Engineer: A methionine near the end of a helix stands out at this site, with two more methionines close by. The target is mitochondrial cytochrome b-c1 complex subunit 7-2 from Arabidopsis thaliana, and the binder is an antibody Fv.

Target: MASFLQRLVDPRKNFLARMHMKSVSNRLRRYGLRYDDLYDPLYDLDIKEALNRLPREIVDARNQRLMRAMDLSMKHEYLPDNLQAVQTPFRSYLQDMLALVKRERAEREALGALPLYQRTIP

Starting antibody: VH: EVQLVQSGAEVKKPGASVKVSCKASGYDFIINMVHWVRQAPGQGLEWIGYIAAYNGEATYARKFQGRVTMTADTSTSTVYMELSSLRSEDTAVYYCARNRYLNFVNFAYWGQGTLVTVSS VL: DVQVTQSPSSLSASVGDRVTITCRSSQSLEDDDGYNYLSWYLHKPGKAPQLLIYEASTRLSGVPDRFSGSGSGTDFTLTISSLQPEDFATYYCQQGYSRSLTFGQGTKVEIK

A model of the two together, with the target as the first chain:
């Protein structure tokens, strides 16, 4: 992940920041979250667009994970150990759609790059 | 863009109640909490409590237990804070504030504030 | 309840000065994973407070580099490396470790 735009949703800015990947996996399991759940649609319109294109059942599942994490955080609790063990923190659901959205935006920007009056030269 | 728009200023007499509204937009209302914070004249910031919009559960600071009630209306994306048995020391600017994404215990987005004046 | 206490209560400084504000908690704000639930805010009269730093040292996007946070456990510091005219304000620390959130009493930074 070397995209400059990924810094706007950088996991290091969330409660999982600055952790080794093994520690990230453990903390995600404790709250029943996936890595893709950490992407904030408010900081990147491409994330918002990608979420809007995903199937409703995937978005509903994301929202249920987020609500559960909020409840656990409010209570200062973690998932029970047996539930932590069955979590799939790195099972992606967002990355392919996000890459598509970003590629489509880049193609549109390249096609419209020059103002018309500058084009009278070619 | 996250926006929190509060109801207008209120003037109340001691013993009355006040209900301040906070209408949210620009984010997913049900996966975030709304906090209430006040500042009395010449005083610091004081946390009142929070409400989780998805289930309506609230937690209040000990000082306000029994006098404050927070509710959420998901159909209008609006949170309400009602403070009863008002005293002159409840004169303050009341703010609603929303947490940072997945960081439920800080205040990244703030309403404009609502001045509540309690006077005889 | 967890108490947080700021020092100093006020200070006078000039543009360009280095300013240091401390926040001390009555108990550790560090969780099992090493995260510290301590945030810093800037507040000007007539405006809503503004989050600067969360998790002790993480600067919110858009906050200038001159603001930095440090510390862990019970002792935390906000540093402004070179004070600017827009930085004259009251600063608050806030703990989020307990279920009852609390602010420090505030530190007013005034022009000398």
């Amino acid at each position: 992940m070397a995209s400059f735009l990924q810094r706007l949703v950088d996991p290091r800015k969330n409660f999982l920041a600055r952790m080794h990947m093994k520690s990230v996996s453990n903390r995600l399991r404790r709250y029943g979250l996936r890595y893709d759940d950490l992407y904030d649609p408010l900081y990147d319109l491409d994330i918002k667009e990608a979420l809007n294109r995903l199937p409703r059942e995937i978005v509903d599942a994301r929202n249920q994970r987020l609500m559960r994490a909020m409840d656990l955080s409010m209570k200062h609790e973690y998932l029970p150990d047996n539930l932590q063990a069955v979590q799939t923190p790195f099972r992606s659901y967002l990355q392919d759609m996000l890459a598509l959205v970003k590629r489509e935006r880049a193609e549109r920007e390249a096609l419209g790059a020059l103002p018309l009056y500058q084009r009278t030269i070619p | 863009e996250v926006q929190l728009v509060q109801s207008g200023a209120e003037v109340k007499k001691p013993g009355a109640s006040v209900k301040v509204s906070c209408k949210a937009s620009g984010y997913d209302f049900i996966i975030n909490m709304v906090h209430w914070v006040r500042q009395a004249p010449g005083q610091g910031l004081e946390w009142i409590g929070y409400i989780a919009a998805y289930n309506g559960e609230a937690t209040y600071a000990r000082k306000f237990q029994g006098r404050v009630t927070m509710t959420a209306d998901t159909s209008t994306s609006t949170v309400y804070m009602e403070l009863s048995s008002l005293r002159s020391e409840d004169t303050a600017v009341y703010y609603c504030a929303r947490n940072r994404y997945l960081n439920f215990v800080n205040f990244a987005y703030w309403g404009q504030g609502t001045l509540v004046t309690v006077s005889s | 309840d967890v108490q947080v206490t700021q020092s100093p209560s006020s200070l006078s400084a000039s543009v360009g000065d280095r300013v240091t504000i401390t926040c001390r908690s009555s108990q550790s704000l560090e969780d099992d994973d090493g995260y510290n639930y301590l945030s810093w805010y800037l507040h000007k009269p007539g405006k809503a407070p503004q989050l600067l730093i969360y998790e002790a040292s993480t600067r919110l996007s858009g906050v200038p580099d001159r603001f930095s946070g440090s510390g862990s456990g019970t002792d935390f510091t906000l540093t402004i490396s070179s004070l600017q005219p827009e930085d004259f304000a009251t600063y608050y620390c806030q703990q989020g470790y307990s279920r009852s959130l609390t602010f420090g009493q505030g530190t007013k930074v005034e022009i000398k």

Analyst: That is target M74, which forms a hydrophobic stripe with L66, M67 and M70. Numbering is sequential along each chain, and residues without a heavy-chain or light-chain label belong to the target. Every structure and outcome here comes from computed predictions, not from measurement.

Engineer: Which way is heavy-chain Y54H predicted to shift affinity?

Analyst: Upward, and this mutant becomes the current lead. In CDR-H2, histidine keeps the tyrosine's contacts with M67 and M70 and adds a hydrogen bond to D71. A ring that can donate such a bond plausibly suits the stripe's acidic edge.

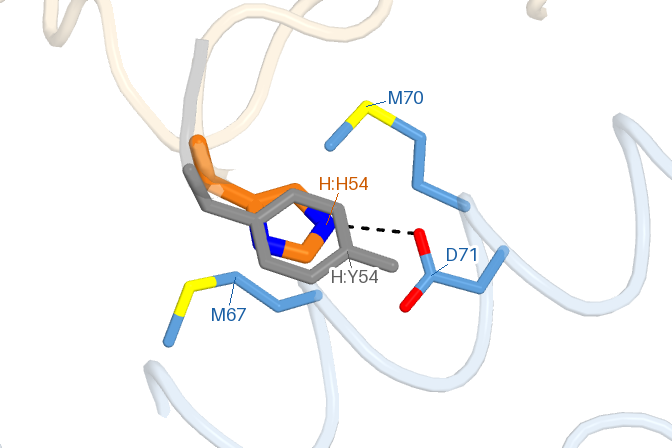
Heavy-chain Y54H beside M67, M70 and D71, with the old side chain gray, the new one orange and target residues blue. Each close-up shows one of several predicted models, with close polar atoms joined by dashes; the discussion ignores those that don't recur across predictions.

Engineer: Is heavy-chain M33F expected to outperform the current lead?

Analyst: No, it slightly underperforms in the prediction and is set aside. Either CDR-H1 side chain rests against M70 and M74, but heavy-chain H54 loses M70, so the rigid ring may disturb neighbouring packing.

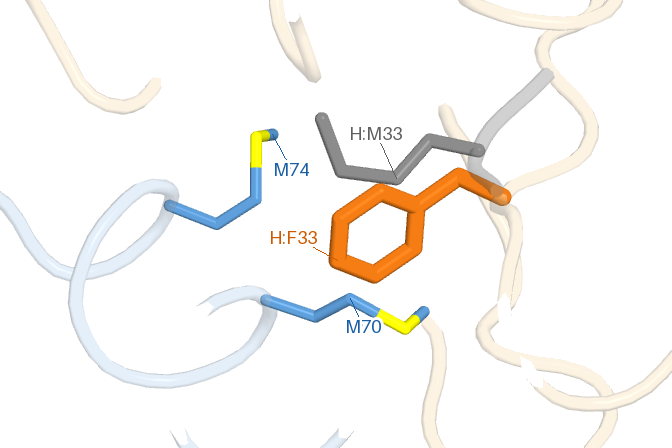
Heavy-chain M33F with target M70 and M74.

Engineer: Would heavy-chain Y101F with light-chain E30L strengthen the modelled grip?

Analyst: No, predicted binding stays roughly level, and neither is kept. Without its hydroxyl, the CDR-H3 ring loses hydrogen bonds to R62 and the D37 backbone. It still lies against L38, Y39, D40 and L66, which may be enough here. Light-chain position 30 makes no lasting contact either way.

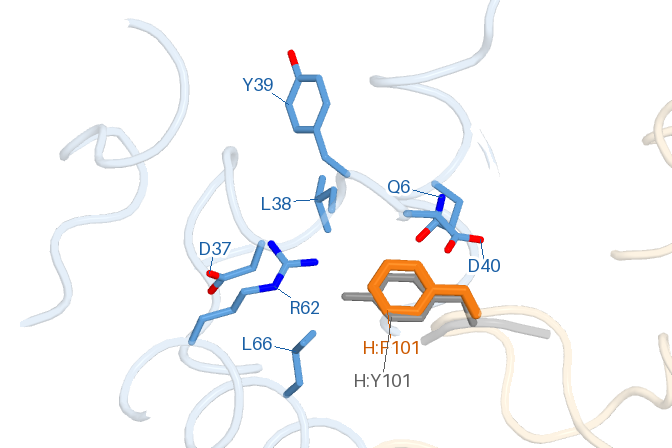
Heavy-chain Y101F among target D37, L38, Y39, D40, R62 and L66.

Engineer: Does heavy-chain Y101G with light-chain Y35D gain or lose predicted affinity?

Analyst: It loses a great deal, so the current lead stands. Glycine gives up the tyrosine's hydrogen bonds and its packing along L38 to P41 and L66, and the antibody shifts on the target. In CDR-L1, the aspartate trades F4, R7 and R27 for hydrogen bonds to the target's first three residues. The missing CDR-H3 ring is my suspect, though the pair cannot prove it.

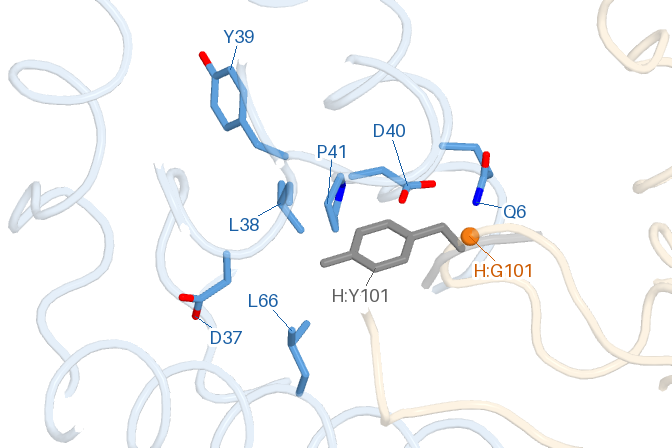
Heavy-chain Y101G with target Q6, D37 to P41 and L66.

Engineer: What does heavy-chain F104P with light-chain Y35D do to binding?

Analyst: Predicted binding becomes stronger, and both join the current lead. The CDR-H3 proline retains M70 and S73 and also reaches M74, perhaps while stiffening the loop. The aspartate only grazes M1 and F4, where tyrosine lay against F4, R7 and R27. A close approach of like charges between heavy-chain E57 and target D71 also disappears. Neither mutation can take sole credit.

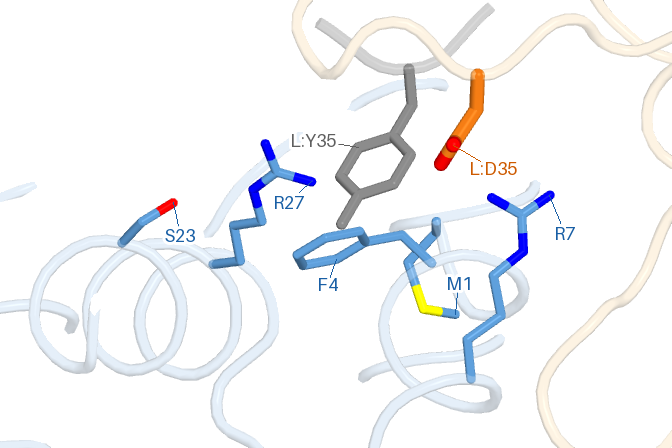
Light-chain Y35D near target M1, F4, R7, S23 and R27.

Engineer: Briefly, heavy-chain A52K plus V105R, and binding?

Analyst: No predicted effect, so they are not kept. Both original residues hardly reach the target. The CDR-H2 lysine forms a salt bridge with D71, and the CDR-H3 arginine hydrogen-bonds to H76 and the S73 and M74 backbones. However, the lysine sits near positive K75, the pose moves, and heavy-chain H54 loses its D71 bond, which may cancel the gains.

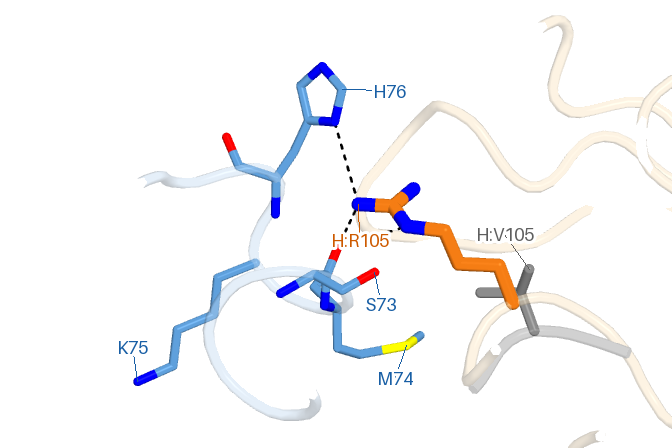
Heavy-chain V105R beside target S73, M74, K75 and H76.

Engineer: Where should affinity move with heavy-chain I30V and light-chain Y37F?

Analyst: In neither direction, by prediction, and the current lead stays. Valine in CDR-H1 touches M67 as isoleucine does. The CDR-L1 phenylalanine loses H76 and a hydrogen bond to the M1 backbone, possibly offset by a new salt bridge between light-chain D35 and target R27.

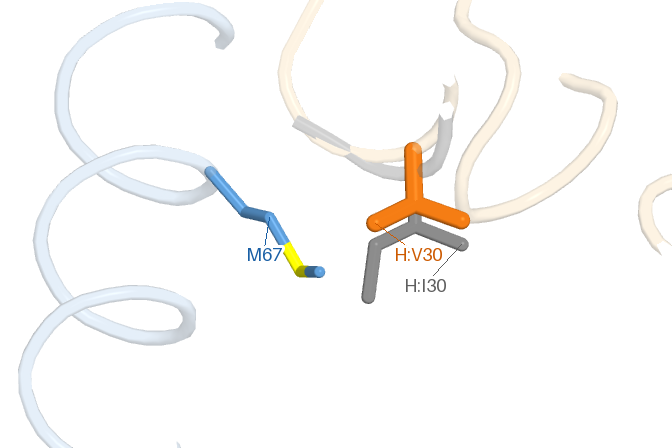
Heavy-chain I30V next to target M67.

Engineer: Does heavy-chain N103F beat the current lead?

Analyst: No, it is predicted to bind worse. The CDR-H3 asparagine only brushes S3 and M70, whereas phenylalanine settles against A2, S3 and Q6. Meanwhile heavy-chain Y101 loses L38, and heavy-chain L102 loses L66 and M70. The ring seems to gain the target's N-terminus at the expense of more useful hydrophobic packing.

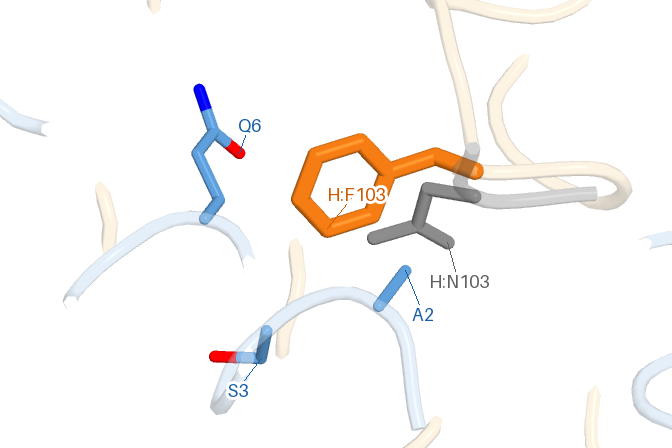
Heavy-chain N103F with target A2, S3 and Q6.

Engineer: Would heavy-chain M33F and A52K together tighten the grip?

Analyst: Yes, modelled binding strengthens, and both enter the current lead. Phenylalanine keeps M70 and M74, while lysine makes the D71 salt bridge that alanine cannot, despite nearby K75. Heavy-chain H54 gives up its D71 bond, but heavy-chain Y109 gains one to Y43 and light-chain L101 reaches M74. Neither mutation helps in its earlier setting, so the benefit appears to depend on the surrounding residues.

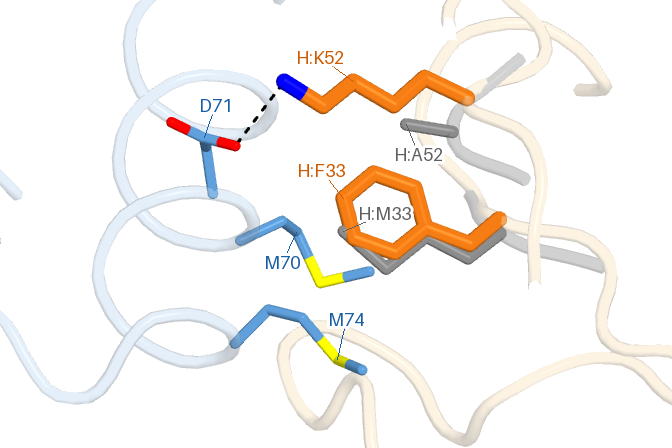
Heavy-chain M33F and A52K beside target M70, D71 and M74.

Engineer: Is affinity gained or lost with heavy-chain Y101F and light-chain L101F?

Analyst: Lost, the prediction says, and both are dropped. The heavy-chain ring loses P41 and its hydrogen bonds to R62 and the D37 and Y39 backbones. The CDR-L3 residue touches M74 either way. Since removing that hydroxyl is tolerated earlier, the cost may come from extra bulk at M74 or from the changed background.

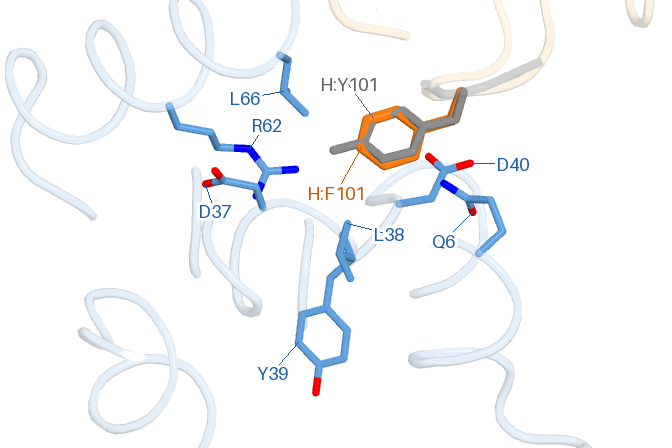
Heavy-chain Y101F with target Q6, D37 to D40, R62 and L66.

Engineer: What follows from heavy-chain Y109V with light-chain G96S?

Analyst: Predicted binding becomes slightly weaker. Valine at the end of CDR-H3 loses the tyrosine's L42 contact and Y43 hydrogen bond, presumably for lack of reach. In CDR-L3, serine loses the glycine's backbone hydrogen bond to H76. Either loss could account for it.

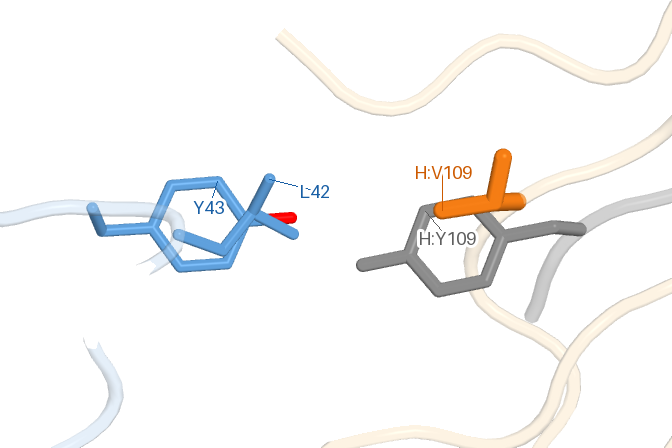
Heavy-chain Y109V near target L42 and Y43.

Engineer: In short, how do heavy-chain I31L and H54Y affect binding?

Analyst: No change is predicted, so the current lead remains. The CDR-H1 leucine keeps N63 and exchanges L66 for M67. The restored tyrosine keeps M67 and hydrogen-bonds to D71, suggesting that either polar ring can serve in this setting.

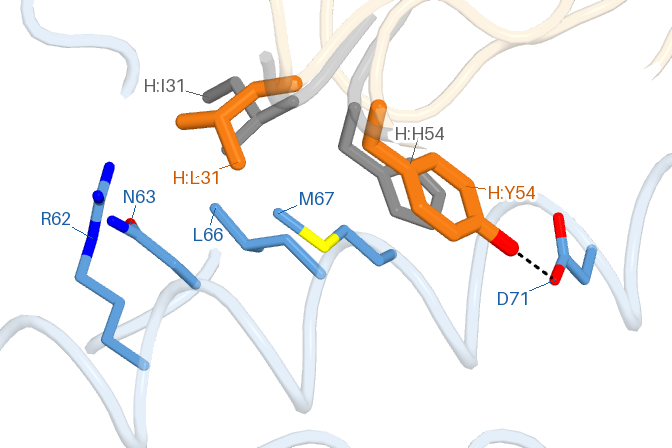
Heavy-chain I31L and H54Y with target R62, N63, L66, M67 and D71.

Engineer: Which way does affinity go with heavy-chain R100Q and light-chain L101Y?

Analyst: Slightly downward in the prediction. The CDR-H3 glutamine hydrogen-bonds to Q6, which arginine only skims, and tyrosine keeps the leucine's M74 contact. Yet heavy-chain I31 loses L66 and heavy-chain L102 loses L33. Again an aromatic at light-chain position 101 accompanies a decline, hinting that leucine fits better.

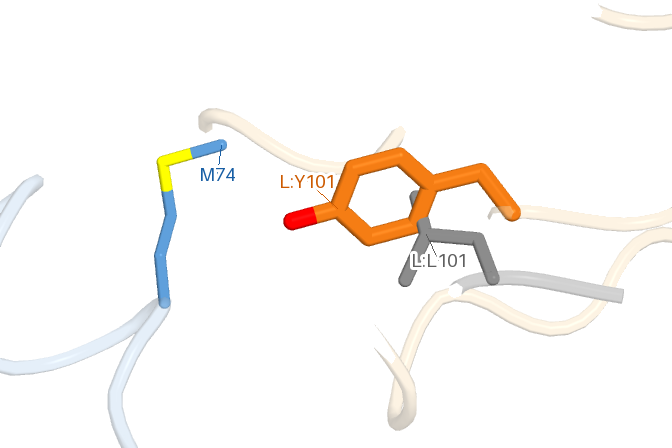
Light-chain L101Y beside target M74.

Engineer: Is it fair to expect heavy-chain N103Y with light-chain D33W to outdo the current lead?

Analyst: No, computed performance is on par. The CDR-L1 tryptophan replaces a salt bridge to R30 with packing across M1, R27, R30, Y31 and Y78. The tyrosine rests on A2, where asparagine has only glancing contacts with M1 and M70. The added surface may merely repay the lost charge pair.

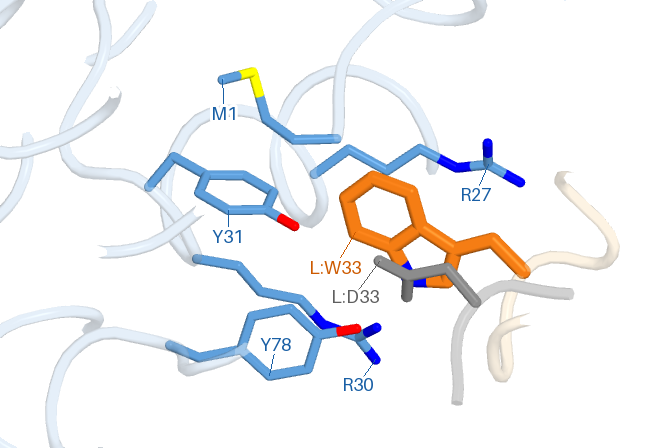
Light-chain D33W among target M1, R27, R30, Y31 and Y78.

Engineer: Would light-chain D35E and E55F give a firmer hold?

Analyst: No, predicted binding stays about where it is. Glutamate loses the R27 salt bridge, and the CDR-L2 phenylalanine loses the packing and hydrogen bond at M1. Both make only faint contacts around A17. New hydrogen bonds from heavy-chain R100 and heavy-chain N103 to target N14 may compensate.

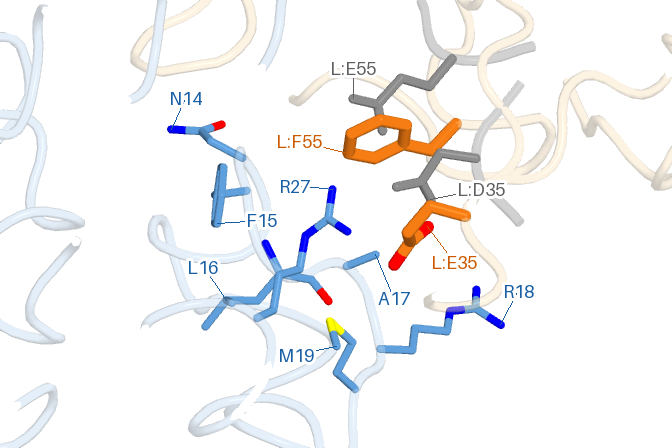
Light-chain D35E and E55F with target N14 to M19 and R27.

Engineer: Does the light-chain G96Y and R99G mutant gain or lose affinity?

Analyst: It loses a little predicted affinity. In CDR-L3, tyrosine preserves the backbone bond to H76 and adds packing there and on M1. Removing the arginine sacrifices the K75 contact and E77 salt bridge. Heavy-chain F33 and light-chain L101 also come away from M74, which may contribute.

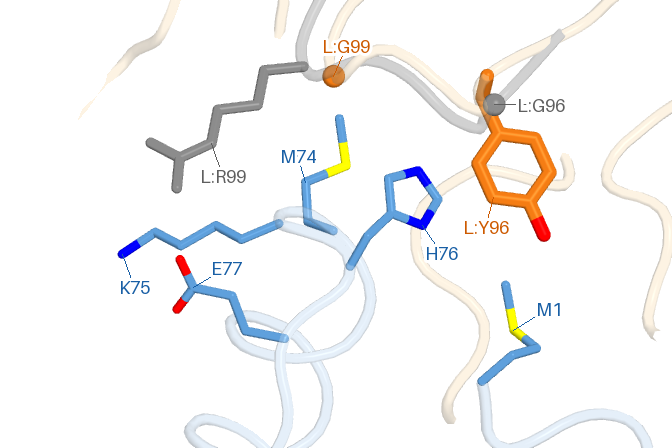
Light-chain G96Y and R99G with target M1 and M74 to E77.

Engineer: What is the consequence of heavy-chain R100L with light-chain R99F?

Analyst: Essentially none for predicted binding. Leucine gives up only a faint Q6 contact. Phenylalanine loses K75 and the E77 salt bridge but lands on M74, so that charge pair looks replaceable, perhaps when hydrophobic packing takes over.

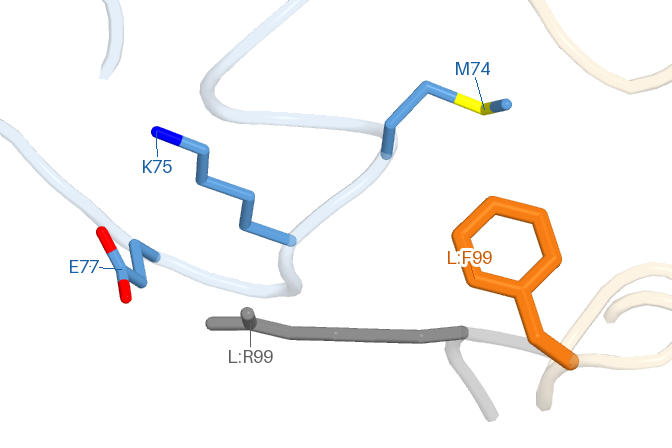
Light-chain R99F beside target M74, K75 and E77.

Engineer: Briefly, what about heavy-chain A53P plus Y101G?

Analyst: They impair predicted binding. Neither alanine nor proline at that CDR-H2 position holds a target contact. Glycine again strips away the tyrosine's packing and hydrogen bonds, and heavy-chain L102 loses L33 and L38. The missing ring is the likelier cause, although proline could alter its own loop.

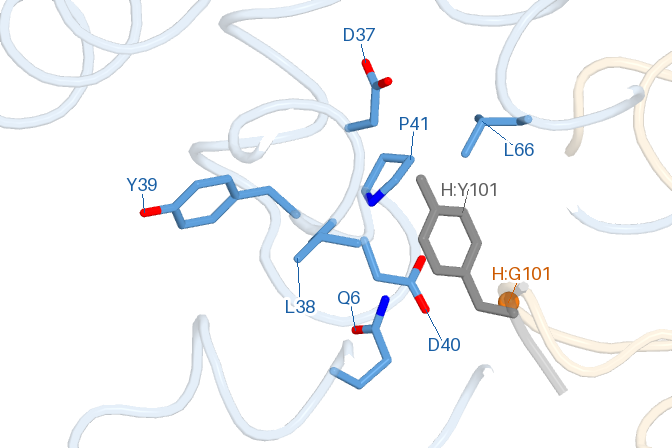
Heavy-chain Y101G beside target Q6, D37 to P41 and L66.

Engineer: Which design comes out best overall?

Analyst: The one carrying heavy-chain M33F, A52K, Y54H and F104P with light-chain Y35D. It is predicted to bind far better than the starting antibody, and its interface is modelled with confidence.

Final antibody: VH: EVQLVQSGAEVKKPGASVKVSCKASGYDFIINFVHWVRQAPGQGLEWIGYIKAHNGEATYARKFQGRVTMTADTSTSTVYMELSSLRSEDTAVYYCARNRYLNPVNFAYWGQGTLVTVSS VL: DVQVTQSPSSLSASVGDRVTITCRSSQSLEDDDGDNYLSWYLHKPGKAPQLLIYEASTRLSGVPDRFSGSGSGTDFTLTISSLQPEDFATYYCQQGYSRSLTFGQGTKVEIK

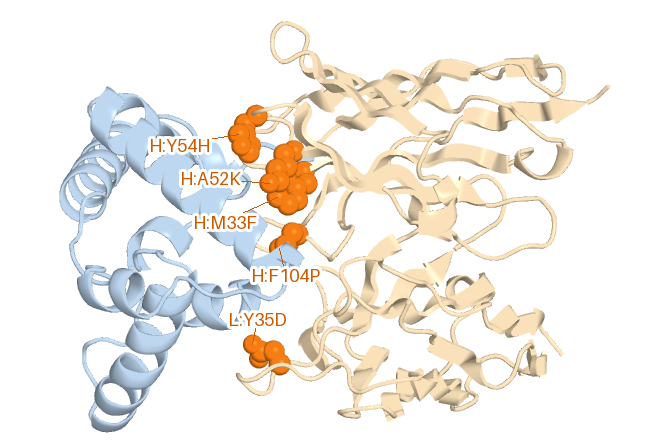
The final complex, with the target pale blue, the antibody pale orange and side chains that differ from the start as orange spheres.

Engineer: So what does this target want from a binder?

Analyst: The predictions favor close hydrophobic cover over L66, M67, M70 and M74. Heavy-chain I31, F33, L102 and P104 supply much of it, with light-chain L101, although the phenylalanine appears in an improvement only alongside heavy-chain K52. At the stripe's edge, they favor a hydrogen-bond donor or positive charge for D71, from heavy-chain position 54 or 52.

They also favor an aromatic ring at heavy-chain position 101, against L38 to D40 and L66, with tyrosine the safer choice because it also bonds to R62 and the target backbone. Heavy-chain Y109 at Y43 and the light-chain G96 backbone bond to H76 look worth keeping, while the light-chain salt bridges to R27, R30 and E77 appear exchangeable.

Most of this evidence comes from paired mutations, but it argues against glycine at heavy-chain position 101, aromatic bulk at light-chain position 101, and new contacts with the target's N-terminus that pull CDR-H3 off the hydrophobic stripe.